# Designing an antibody Fv against NADH dehydrogenase [ubiquinone] 1 alpha subcomplex assembly factor 3 from Capsaspora owczarzaki

Target sequence: MSTASAVDVLSHQDPSNPSVLIDSFSSMGFTVNGVTYVGSMALFPRVPLLWNVKSVEELTPESLTLFHLVNPKIELLLIGTGSKIETIDPAVRQMLKEKRISLEVLDTPHAATTFNFLSQEGRLVAAALIPIAPETPASTNP

Starting Fv, with heavy (H:) and light (L:) chains each numbered sequentially: VH: QVQLQQSGAELVKPGASVKLSCKASGYTDTFNYMNWVRQRPEQGLEWIGWIFPASGKTQYNEKFKGKATLTTDTSSSTAYMQLSRLTSEDSAVYFCARMELFQGFDYWGQGTLVTVSA VL: DIVMTQSPATLSVTPGDRVSLSCRASQSIYSMLHWYQQKSHESPRLLIKYADQLESGIPSRFSGSGSGSDFTLSINSVEPEDVGVYYCQNNPNMKVTFGAGTKLELK

The two are predicted to dock like this:
Amino acid sequence: MSTASAVDVLSHQDPSNPSVLIDSFSSMGFTVNGVTYVGSMALFPRVPLLWNVKSVEELTPESLTLFHLVNPKIELLLIGTGSKIETIDPAVRQMLKEKRISLEVLDTPHAATTFNFLSQEGRLVAAALIPIAPETPASTNP
Amino acid sequence: QVQLQQSGAELVKPGASVKLSCKASGYTDTFNYMNWVRQRPEQGLEWIGWIFPASGKTQYNEKFKGKATLTTDTSSSTAYMQLSRLTSEDSAVYFCARMELFQGFDYWGQGTLVTVSA
Amino acid sequence: DIVMTQSPATLSVTPGDRVSLSCRASQSIYSMLHWYQQKSHESPRLLIKYADQLESGIPSRFSGSGSGSDFTLSINSVEPEDVGVYYCQNNPNMKVTFGAGTKLELK
């Protein structure tokens, strides 16, 4: 196994409250700062949380309430919709616009890497991530 | 309305350096990355690198490390690319292009022709 | 590094034809695939982002599909103005890669 992970010497230098870093992902969930979590996640710069949204259909303005109530206010929410970018409820976009939170909807792998990148730059970014799909057997339709 | 205006064509001798510019107007977002792309005659698009103006952070295609240097002047909303140790293989059109949060390149400059001639 | 392979290299068409252009990635890039059109003596223009999202101002005859490693740009009824070179692009891990392009020309 490679140990090529870079040490982020330009971070805030706060060892008692390290920045959240997504190490890996799978169909089961995410490994964050060496800890494996099962299911969807809500990630903030200093806090990883489990998130009770299993699919895009459950993604509503109410399901995202925490993201506009946290302090300090986030400037960008990344939503990872799984293996593919999925259309989300337009009401979600409108709510975030009213709260002055920028939104980017991505596949979950890209959302995860973008979160790590922007968080390393000290940006107030959050991520709402649904795990990728398991490998699907070949589809047979009549 | 975002517009990218590039500097004029350059005719230079081998071994020289040239500094190209790309001035942005109509700025609307703090997550903009300025990319540079080379297109040699009758060939495809080659990504050179990007610069994030807010921090000066850059990323380069490995092929262009040592050849290209990206900088910005935030007071004039201008991105620069210096090309060094030019050879005839560097004769090309060079584009700047905006990328917002790693989306596609939604705005492109008009291109700058660089001709390296002995 | 991810290699983007476009095929065919050149496609000769008659106006009104339905055409498809292929782009394959050397490994899964999920939905992170963008399409561009470049007409002669012009800058490239973004047509489709994230595999299937049509950019504002692009005619509806253009569409994109695919995910993972296989992607398709479709033109359901080619117009003479569609002549040009079409490029696919991805940007995983903030590194940008273009395909070699497919030249669309009239017969």
């Amino acid at each position: 196994m490679s140990t090529a992970s870079a040490v982020d010497v330009l971070s805030h230098q706060d060892p008692s409250n390290p920045s959240v870093l997504i190490d890996s992902f799978s169909s089961m969930g995410f490994t964050v700062n060496g800890v494996t979590y099962v299911g969807s996640m809500a990630l903030f710069p200093r806090v990883p949380l489990l998130w009770n949204v299993k699919s895009v259909e459950e993604l509503t303005p109410e399901s995202l309430t925490l993201f506009h109530l946290v302090n300090p206010k986030i400037e960008l929410l990344l939503i990872g919709t799984g293996s593919k970018i999925e259309t989300i409820d337009p009401a979600v976009r409108q709510m975030l616009k009213e709260k002055r939170i920028s939104l980017e909807v991505l596949d979950t792998p890209h959302a995860a890497t973008t979160f790590n990148f922007l968080s390393q730059e000290g940006r107030l970014v959050a991520a709402a991530l649904i795990p990728i799909a398991p490998e699907t057997p070949a589809s047979t339709n009549p | 309305q975002v517009q990218l205006q590039q500097s004029g064509a350059e005719l230079v001798k081998p071994g020289a350096s040239v500094k190209l510019s790309c001035k942005a107007s109509g700025y609307t977002d703090t997550f903009n990355y300025m990319n540079w792309v080379r297109q040699r005659p009758e060939q495809g698009l080659e990504w050179i690198g990007w610069i994030f103006p807010a921090s000066g952070k850059t990323q380069y295609n490995e092929k262009f490390k040592g050849k290209a240097t990206l900088t910005t002047d935030t007071s004039s909303s201008t991105a620069y690319m210096q090309l060094s140790r030019l050879t005839s293989e560097d004769s090309a059109v060079y584009f700047c292009a905006r990328m917002e949060l790693f989306q596609g390149f939604d705005y492109w400059g008009q291109g700058t022709l660089v001709t390296v001639s002995a | 590094d991810i290699v983007m392979t476009q095929s065919p290299a050149t496609l000769s068409v008659t106006p009104g034809d339905r055409v498809s252009l292929s782009c394959r990635a050397s490994q899964s890039i999920y939905s992170m695939l963008h399409w561009y059109q470049q007409k002669s003596h012009e800058s490239p223009r973004l047509l489709i982002k994230y595999a299937d999202q049509l950019e504002s101002g692009i005619p509806s005859r253009f569409s994109g599909s695919g995910s993972g490693s296989d992607f398709t740009l479709s033109i359901n009824s080619v117009e003479p103005e569609d002549v040009g070179v079409y490029y696919c692009q991805n940007n995983p891990n903030m590194k940008v890669t273009f395909g070699a392009g497919t030249k669309l020309e009239l017969k």

All structures and binding effects here are computer predictions, not measurements.

## 1. L:Ser31

In CDR-L1, L:Ser31 rests against the target's Ile85 and hydrogen-bonds to its backbone, while its own backbone bonds to the target's Asp107. Does lysine in place of L:Ser31 enhance predicted binding?

No, it sharply reduces predicted binding, and the starting design remains the running best. The variant has no reliable placement on the target. Serine probably suits this spot because it is short enough to bond to a nearby backbone without crowding it, whereas lysine needs much more room.

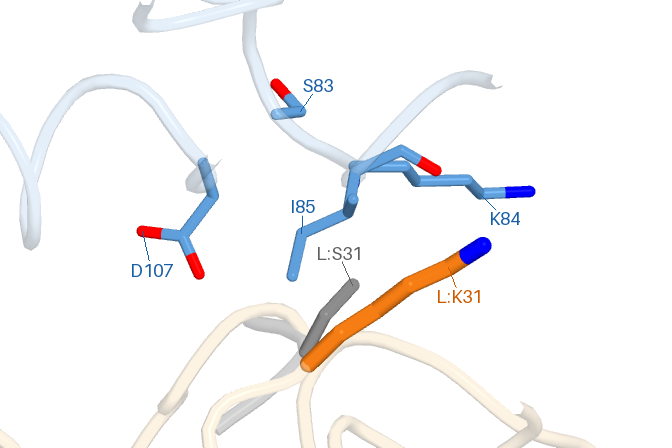
Lysine in place of L:Ser31, overlaid on the earlier pose near the target's Ile85 and Asp107, with the old side chain gray, the new one orange and target residues blue. In every panel, a dashed line is a polar contact in that particular model; some don't hold up in repeat predictions, and the text doesn't count them.

## 2. H:Phe102

H:Phe102, in CDR-H3, only grazes the target's helical His110 and Thr114. Which direction does the predicted affinity move with tyrosine in place of H:Phe102?

Downward, so the mutation is dropped. Tyrosine lies more fully against Thr114, and this added contact does not explain the decline. Space may be too limited here for an even longer aromatic side chain.

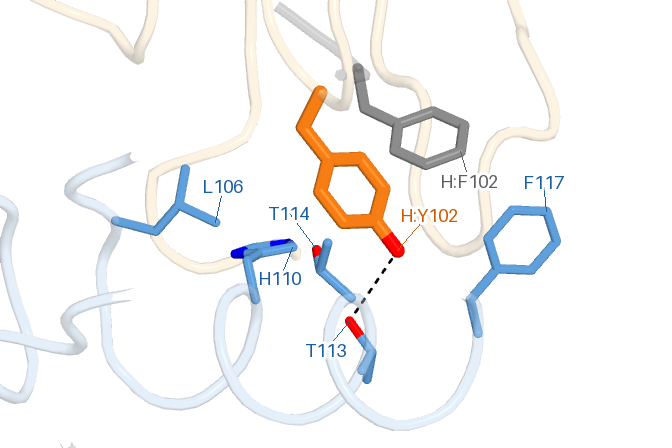
Tyrosine in place of H:Phe102, beside the target's His110 and Thr114.

## 3. H:Lys57 and H:Leu101

H:Lys57, in CDR-H2, lies against the target's Phe117 and forms a salt bridge with Glu121. H:Leu101, in CDR-H3, meets the target's Leu76. What would you expect arginine in place of H:Lys57, with histidine in place of H:Leu101, to do to binding strength, if anything?

Probably weaken it greatly, and neither mutation is kept. The modelled complex is too uncertain to assign contacts. Arginine preserves the charge but changes its shape, and histidine brings a polar ring to a hydrophobic contact. Either could be responsible.

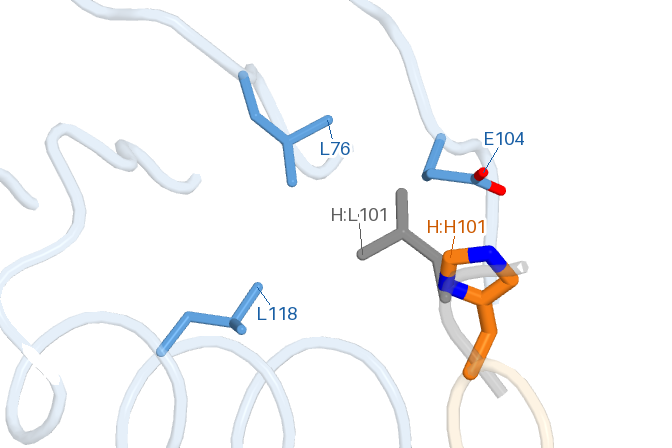
Histidine in place of H:Leu101, near the target's Leu76, Glu104 and Leu118.

## 4. H:Leu101 and L:Tyr30

H:Leu101 touches Leu76 on a target strand, while L:Tyr30, in CDR-L1, covers the target's Ser83, Asp107 and Pro109. Does phenylalanine in place of H:Leu101, with glutamine in place of L:Tyr30, enhance predicted binding?

No, predicted binding falls steeply, and the running best stands. No dependable binding geometry emerges. Phenylalanine may be too bulky beside Leu76, or glutamine may be a poor substitute for a flat ring against proline. The variant cannot separate the two.

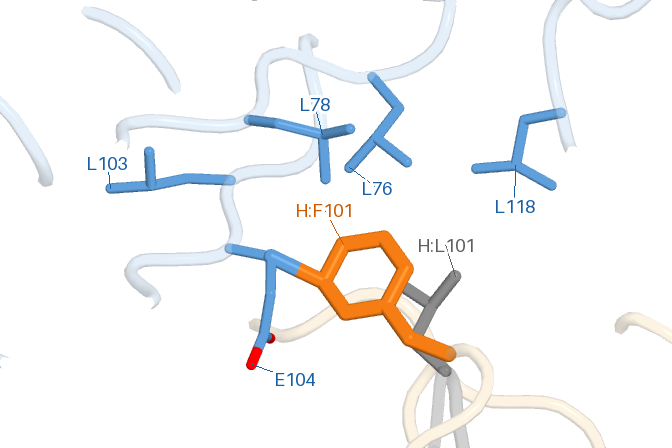
Phenylalanine in place of H:Leu101, near the target's Leu76, Glu104 and Leu118.

## 5. L:Ile29

L:Ile29, in CDR-L1, makes only glancing contact with the target's Asp107. Which way does the computed affinity move with lysine in place of L:Ile29?

Far downward, and the mutation is discarded. The Fv cannot be placed with confidence, which so faint a contact hardly explains. A hydrophobic residue here commonly points inward and anchors CDR-L1, so a charge may unsettle the loop that presents L:Tyr30 and L:Ser31.

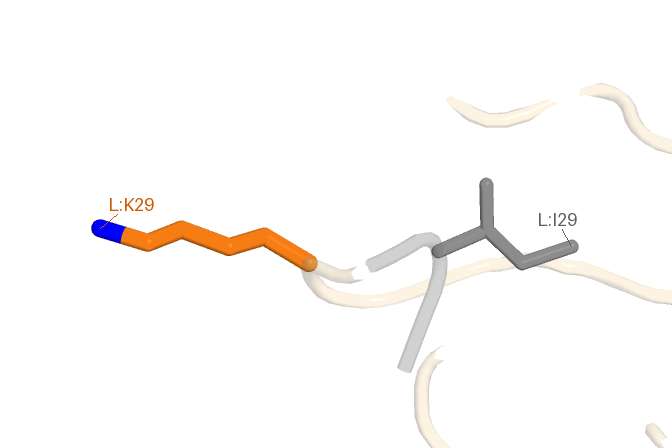
Lysine in place of L:Ile29, overlaid on the earlier pose, with no target residue close enough to draw.

## 6. H:Phe52 and L:Met94

H:Phe52, in CDR-H2, brushes the target's Glu121 and Arg123. L:Met94, in CDR-L3, leans on the target's Phe117. What would you expect from valine in place of H:Phe52 and phenylalanine in place of L:Met94?

Probably stronger binding. Both mutations enter the running best. H:Val52 has no consistent contact with the target, while L:Phe94 keeps the contact with Phe117. A rigid ring may fit that aromatic partner better than flexible methionine does, though the gain belongs to the pair.

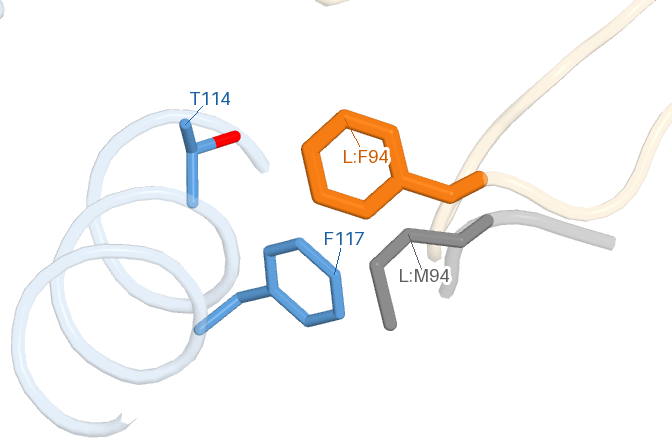
Phenylalanine in place of L:Met94, beside the target's Thr114 and Phe117.

## 7. H:Thr30 and L:Ser31

In the running best, the backbone of H:Thr30, in CDR-H1, hydrogen-bonds to the target's Arg123. L:Ser31 touches the target's Ile85 and bonds through its backbone to Asp107. Does valine in place of H:Thr30, with isoleucine in place of L:Ser31, enhance predicted binding?

No, it greatly reduces predicted binding, so both are set aside. The model finds no convincing arrangement of the complex. Valine resembles threonine in shape and could keep a backbone bond. Suspicion therefore falls on isoleucine, which, like lysine earlier, enlarges L:Ser31, but its effect is not isolated.

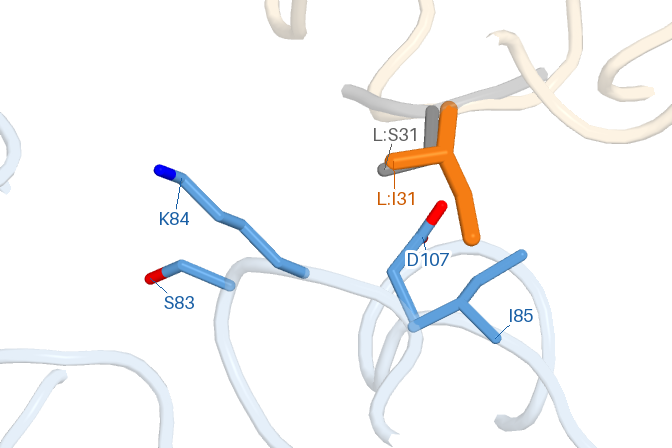
Isoleucine in place of L:Ser31, overlaid on the earlier pose near the target's Ile85 and Asp107.

## 8. H:Lys57, L:Tyr30 and L:Phe94

H:Lys57 lies along the target's Phe117 and Glu121, pairing with the latter's charge. L:Tyr30 contacts the target's Asp107, Pro109 and His110, and L:Phe94 meets Phe117. Where does the predicted affinity go with leucine in place of H:Lys57, phenylalanine in place of L:Tyr30 and leucine in place of L:Phe94?

A long way down, leaving the running best unchanged. The new contacts cannot be read reliably. The variant gives up a positive charge, a hydroxyl and an aromatic ring at once, and any of these losses could matter.

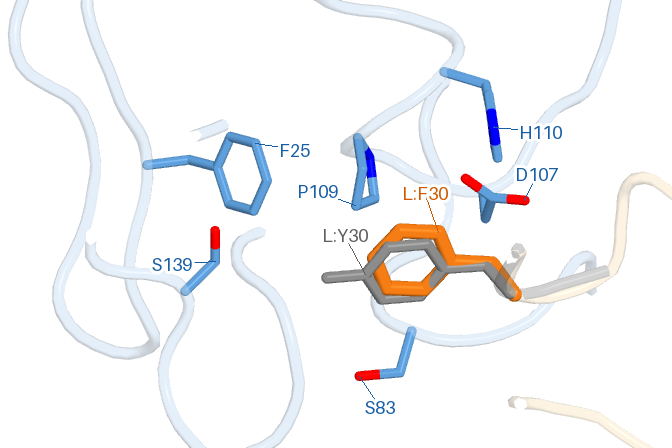
Phenylalanine in place of L:Tyr30, overlaid on the earlier pose near the target's Asp107, Pro109 and His110.

## 9. H:Phe31, L:Asn93 and L:Phe94

H:Phe31, in CDR-H1, nestles among the target's Glu75, Leu76, Leu118 and Arg123. In CDR-L3, L:Asn93 skims the target's Thr113 and L:Phe94 touches Phe117. What would you expect from arginine in place of H:Phe31, lysine in place of L:Asn93 and leucine in place of L:Phe94?

Probably much weaker binding, and none is retained. The Fv's position becomes uncertain. Although Glu75 offers an opposite charge, H:Arg31 would also face two leucines and another arginine. That mismatch is a plausible cause, but the light-chain mutations may contribute.

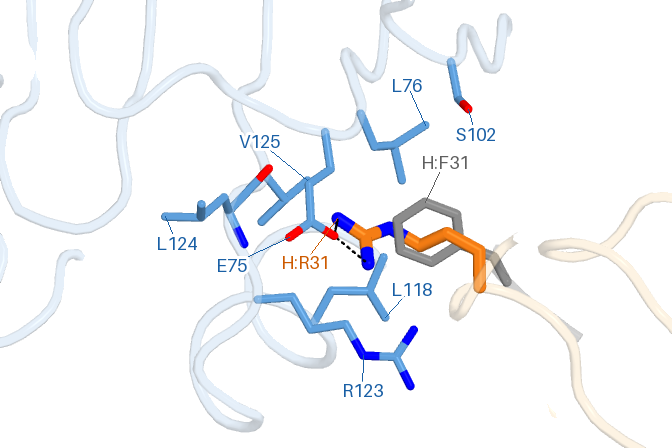
Arginine in place of H:Phe31, among the target's Glu75, Leu76, Leu118 and Arg123.

## 10. H:Phe102

In the running best, H:Phe102 sits against the target's Thr114. Does threonine in place of H:Phe102 enhance predicted binding?

Yes, it enhances predicted binding and joins the running best. Threonine only lightly touches the target's Glu104, Leu106 and Thr114, and H:Lys57 loses its contact with Phe117, so added contact does not account for the gain. Given the decline with tyrosine, a small side chain probably relieves crowding between the target's helix and strand.

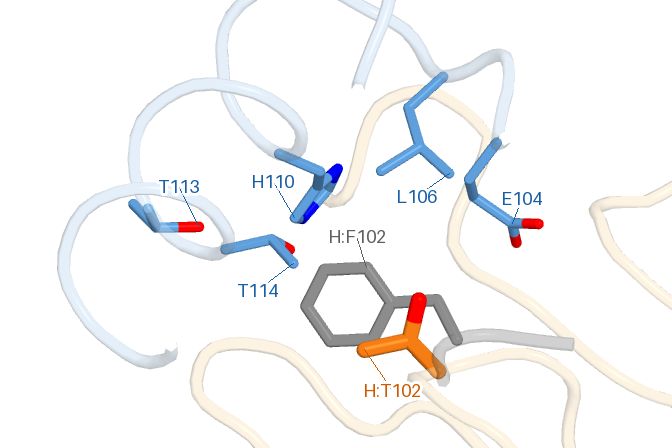
Threonine in place of H:Phe102, near the target's Glu104, Leu106 and Thr114.

## 11. H:Thr30, H:Tyr33 and H:Val52

H:Thr30 bonds through its backbone to the target's Arg123. H:Tyr33, also in CDR-H1, touches the target's Phe117 and hydrogen-bonds to Glu121, while H:Val52 has no lasting contact. Which direction does the predicted affinity move with proline in place of H:Thr30, phenylalanine in place of H:Tyr33 and tyrosine in place of H:Val52?

Upward, and all three are carried forward. H:Pro30 rests against Arg123, H:Phe33 stays on Phe117, and H:Tyr52 reaches both Phe117 and Glu121. Elsewhere, H:Ser55 gains a hydrogen bond to Glu121, H:Lys57 returns to Phe117, and L:Ser31 regains its bond to the backbone of the target's Ile85. Fuller enclosure of Phe117 may be the benefit, with serine making up for the hydroxyl lost from H:Tyr33. No single mutation can be credited.

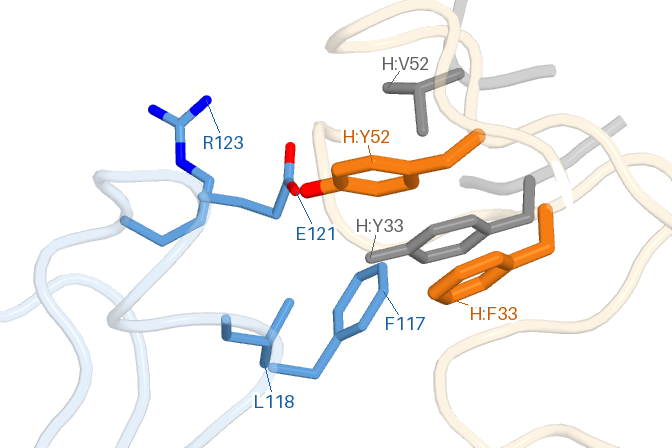
Phenylalanine in place of H:Tyr33 and tyrosine in place of H:Val52, beside the target's Phe117 and Glu121.

## 12. H:Tyr52, H:Leu101 and L:Ser31

H:Tyr52 contacts the target's Phe117 and Glu121, H:Leu101 contacts Leu76 and Glu104, and L:Ser31 bonds to Ile85 and Asp107. What would you expect from phenylalanine in place of H:Tyr52, tyrosine in place of H:Leu101 and arginine in place of L:Ser31?

Probably far weaker binding, so the running best holds. No trustworthy complex is predicted. The result fits the earlier declines with rings replacing H:Leu101 and larger residues replacing L:Ser31. It says little about the hydroxyl of H:Tyr52.

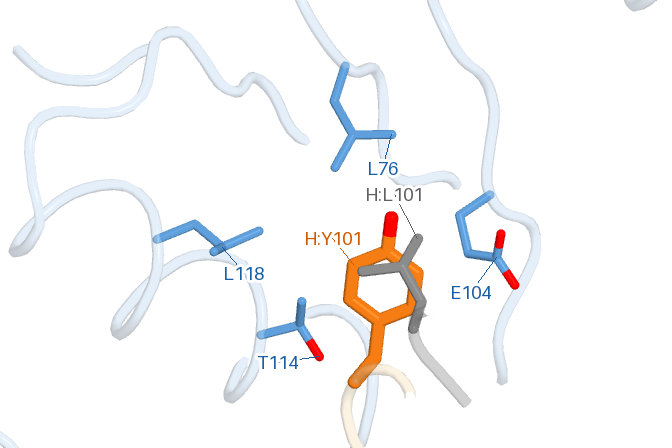
Tyrosine in place of H:Leu101, near the target's Leu76, Glu104 and Leu118.

## 13. H:Phe31, H:Gln103 and L:Met32

H:Phe31 lies among the target's Glu75, Leu76, Leu118 and Arg123. H:Gln103, in CDR-H3, touches and hydrogen-bonds to the target's Glu104, and L:Met32, in CDR-L1, rests on His110. Does tyrosine in place of H:Phe31, with arginine in place of H:Gln103 and glycine in place of L:Met32, enhance predicted binding?

No, predicted binding is about the same, and the mutations are not adopted. H:Tyr31 hydrogen-bonds to Glu75 while keeping its other neighbors, and H:Arg103 forms a salt bridge with Glu104. However, L:Gly32 only grazes the target's Asp107 and His110, L:Tyr30 leaves His110, and L:Asn93 loses a hydrogen bond to the target's Thr113. Heavy-chain gains may be offsetting light-chain losses.

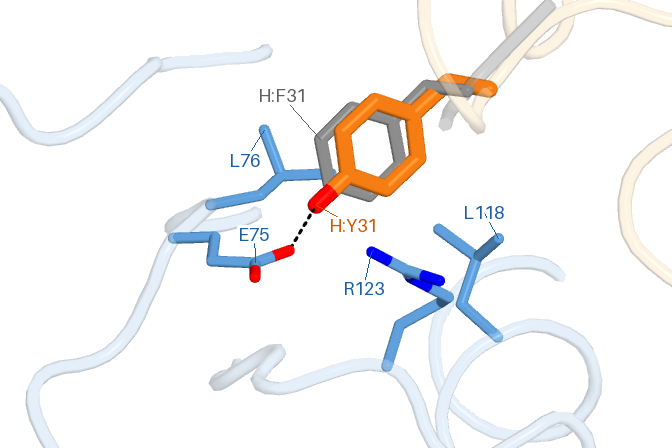
Tyrosine in place of H:Phe31, among the target's Glu75, Leu76, Leu118 and Arg123.

## 14. H:Phe33, H:Ser55 and H:Lys57

H:Phe33 and H:Lys57 both touch the target's Phe117. The target's Glu121 takes a salt bridge from H:Lys57 and a hydrogen bond from H:Ser55, in CDR-H2. Which way does the computed affinity move with methionine in place of H:Phe33, asparagine in place of H:Ser55 and histidine in place of H:Lys57?

Steeply downward, and all three are left behind. H:Met33 still meets Phe117, and H:Asn55 and H:His57 both hydrogen-bond to Glu121, but the histidine neither forms the salt bridge nor reaches Phe117. H:Tyr52 and the backbone of H:Pro30 gain bonds to the target's Arg123, although the proline no longer lies against it. L:Ser31 loses its bond to the target's Ile85, and the framework residue L:Ser67 leaves Lys84. The new hydrogen bonds seem unable to make up for the lost charge pair and the looser fit.

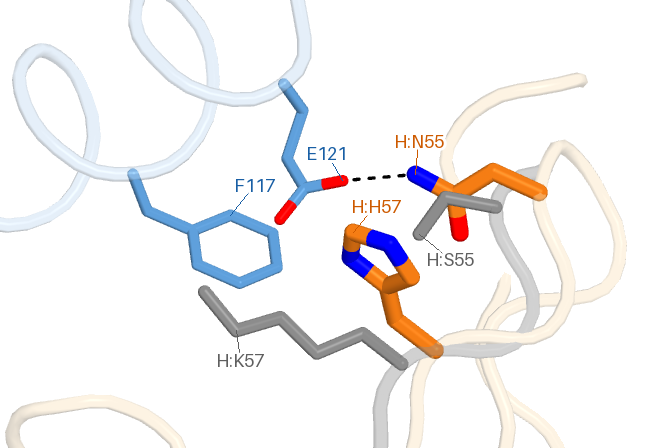
Histidine in place of H:Lys57 and asparagine in place of H:Ser55, near the target's Phe117 and Glu121.

## What the predictions favor

The best design overall is variant 11, which has a confidently modelled interface and is predicted to bind far better than the start. It differs from the start at H:Pro30, H:Phe33, H:Tyr52, H:Thr102 and L:Phe94.

Final sequences: VH: QVQLQQSGAELVKPGASVKLSCKASGYTDPFNFMNWVRQRPEQGLEWIGWIYPASGKTQYNEKFKGKATLTTDTSSSTAYMQLSRLTSEDSAVYFCARMELTQGFDYWGQGTLVTVSA VL: DIVMTQSPATLSVTPGDRVSLSCRASQSIYSMLHWYQQKSHESPRLLIKYADQLESGIPSRFSGSGSGSDFTLSINSVEPEDVGVYYCQNNPNFKVTFGAGTKLELK

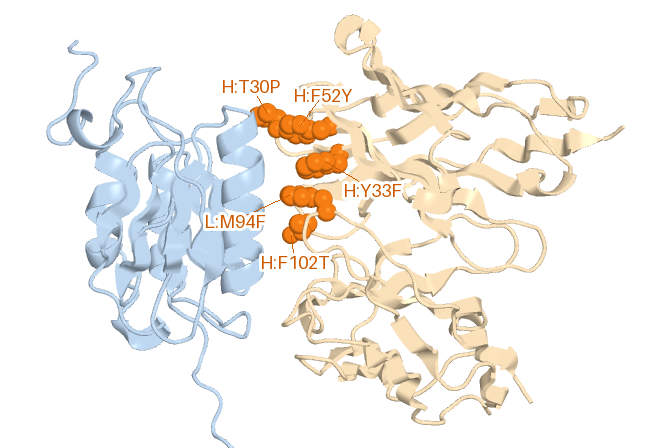
The whole final complex, with the target pale blue, the binder pale orange and side chains that differ from the start as orange spheres.

On the target's helix, the predictions favor aromatic rings around Phe117, supplied by H:Phe33, H:Trp50, H:Tyr52 and L:Phe94. Nearby Glu121 is served by the positive charge of H:Lys57 and the hydroxyl of H:Ser55. Beside Thr114, a small residue such as H:Thr102 is preferred to a ring.

The target's Leu76 and Leu118 appear to suit a ring at H:Phe31, with aliphatic H:Leu101 alongside Leu76. The target's Glu104 takes hydrogen bonds from H:Gln103 and L:Tyr50. In CDR-L1, the favored arrangement has L:Tyr30 over the target's Pro109, L:Met32 on His110, small L:Ser31 between Ile85 and Asp107, and hydrophobic L:Ile29 behind them.

The clearest changes to avoid, each tested alone, are lysine in place of L:Ile29 or L:Ser31 and tyrosine in place of H:Phe102. With less certainty, because they came alongside other mutations, the predictions also disfavor other large residues replacing L:Ser31, rings replacing H:Leu101, arginine replacing H:Phe31, leucine replacing L:Phe94, and the substitutes tried for H:Lys57 and L:Tyr30.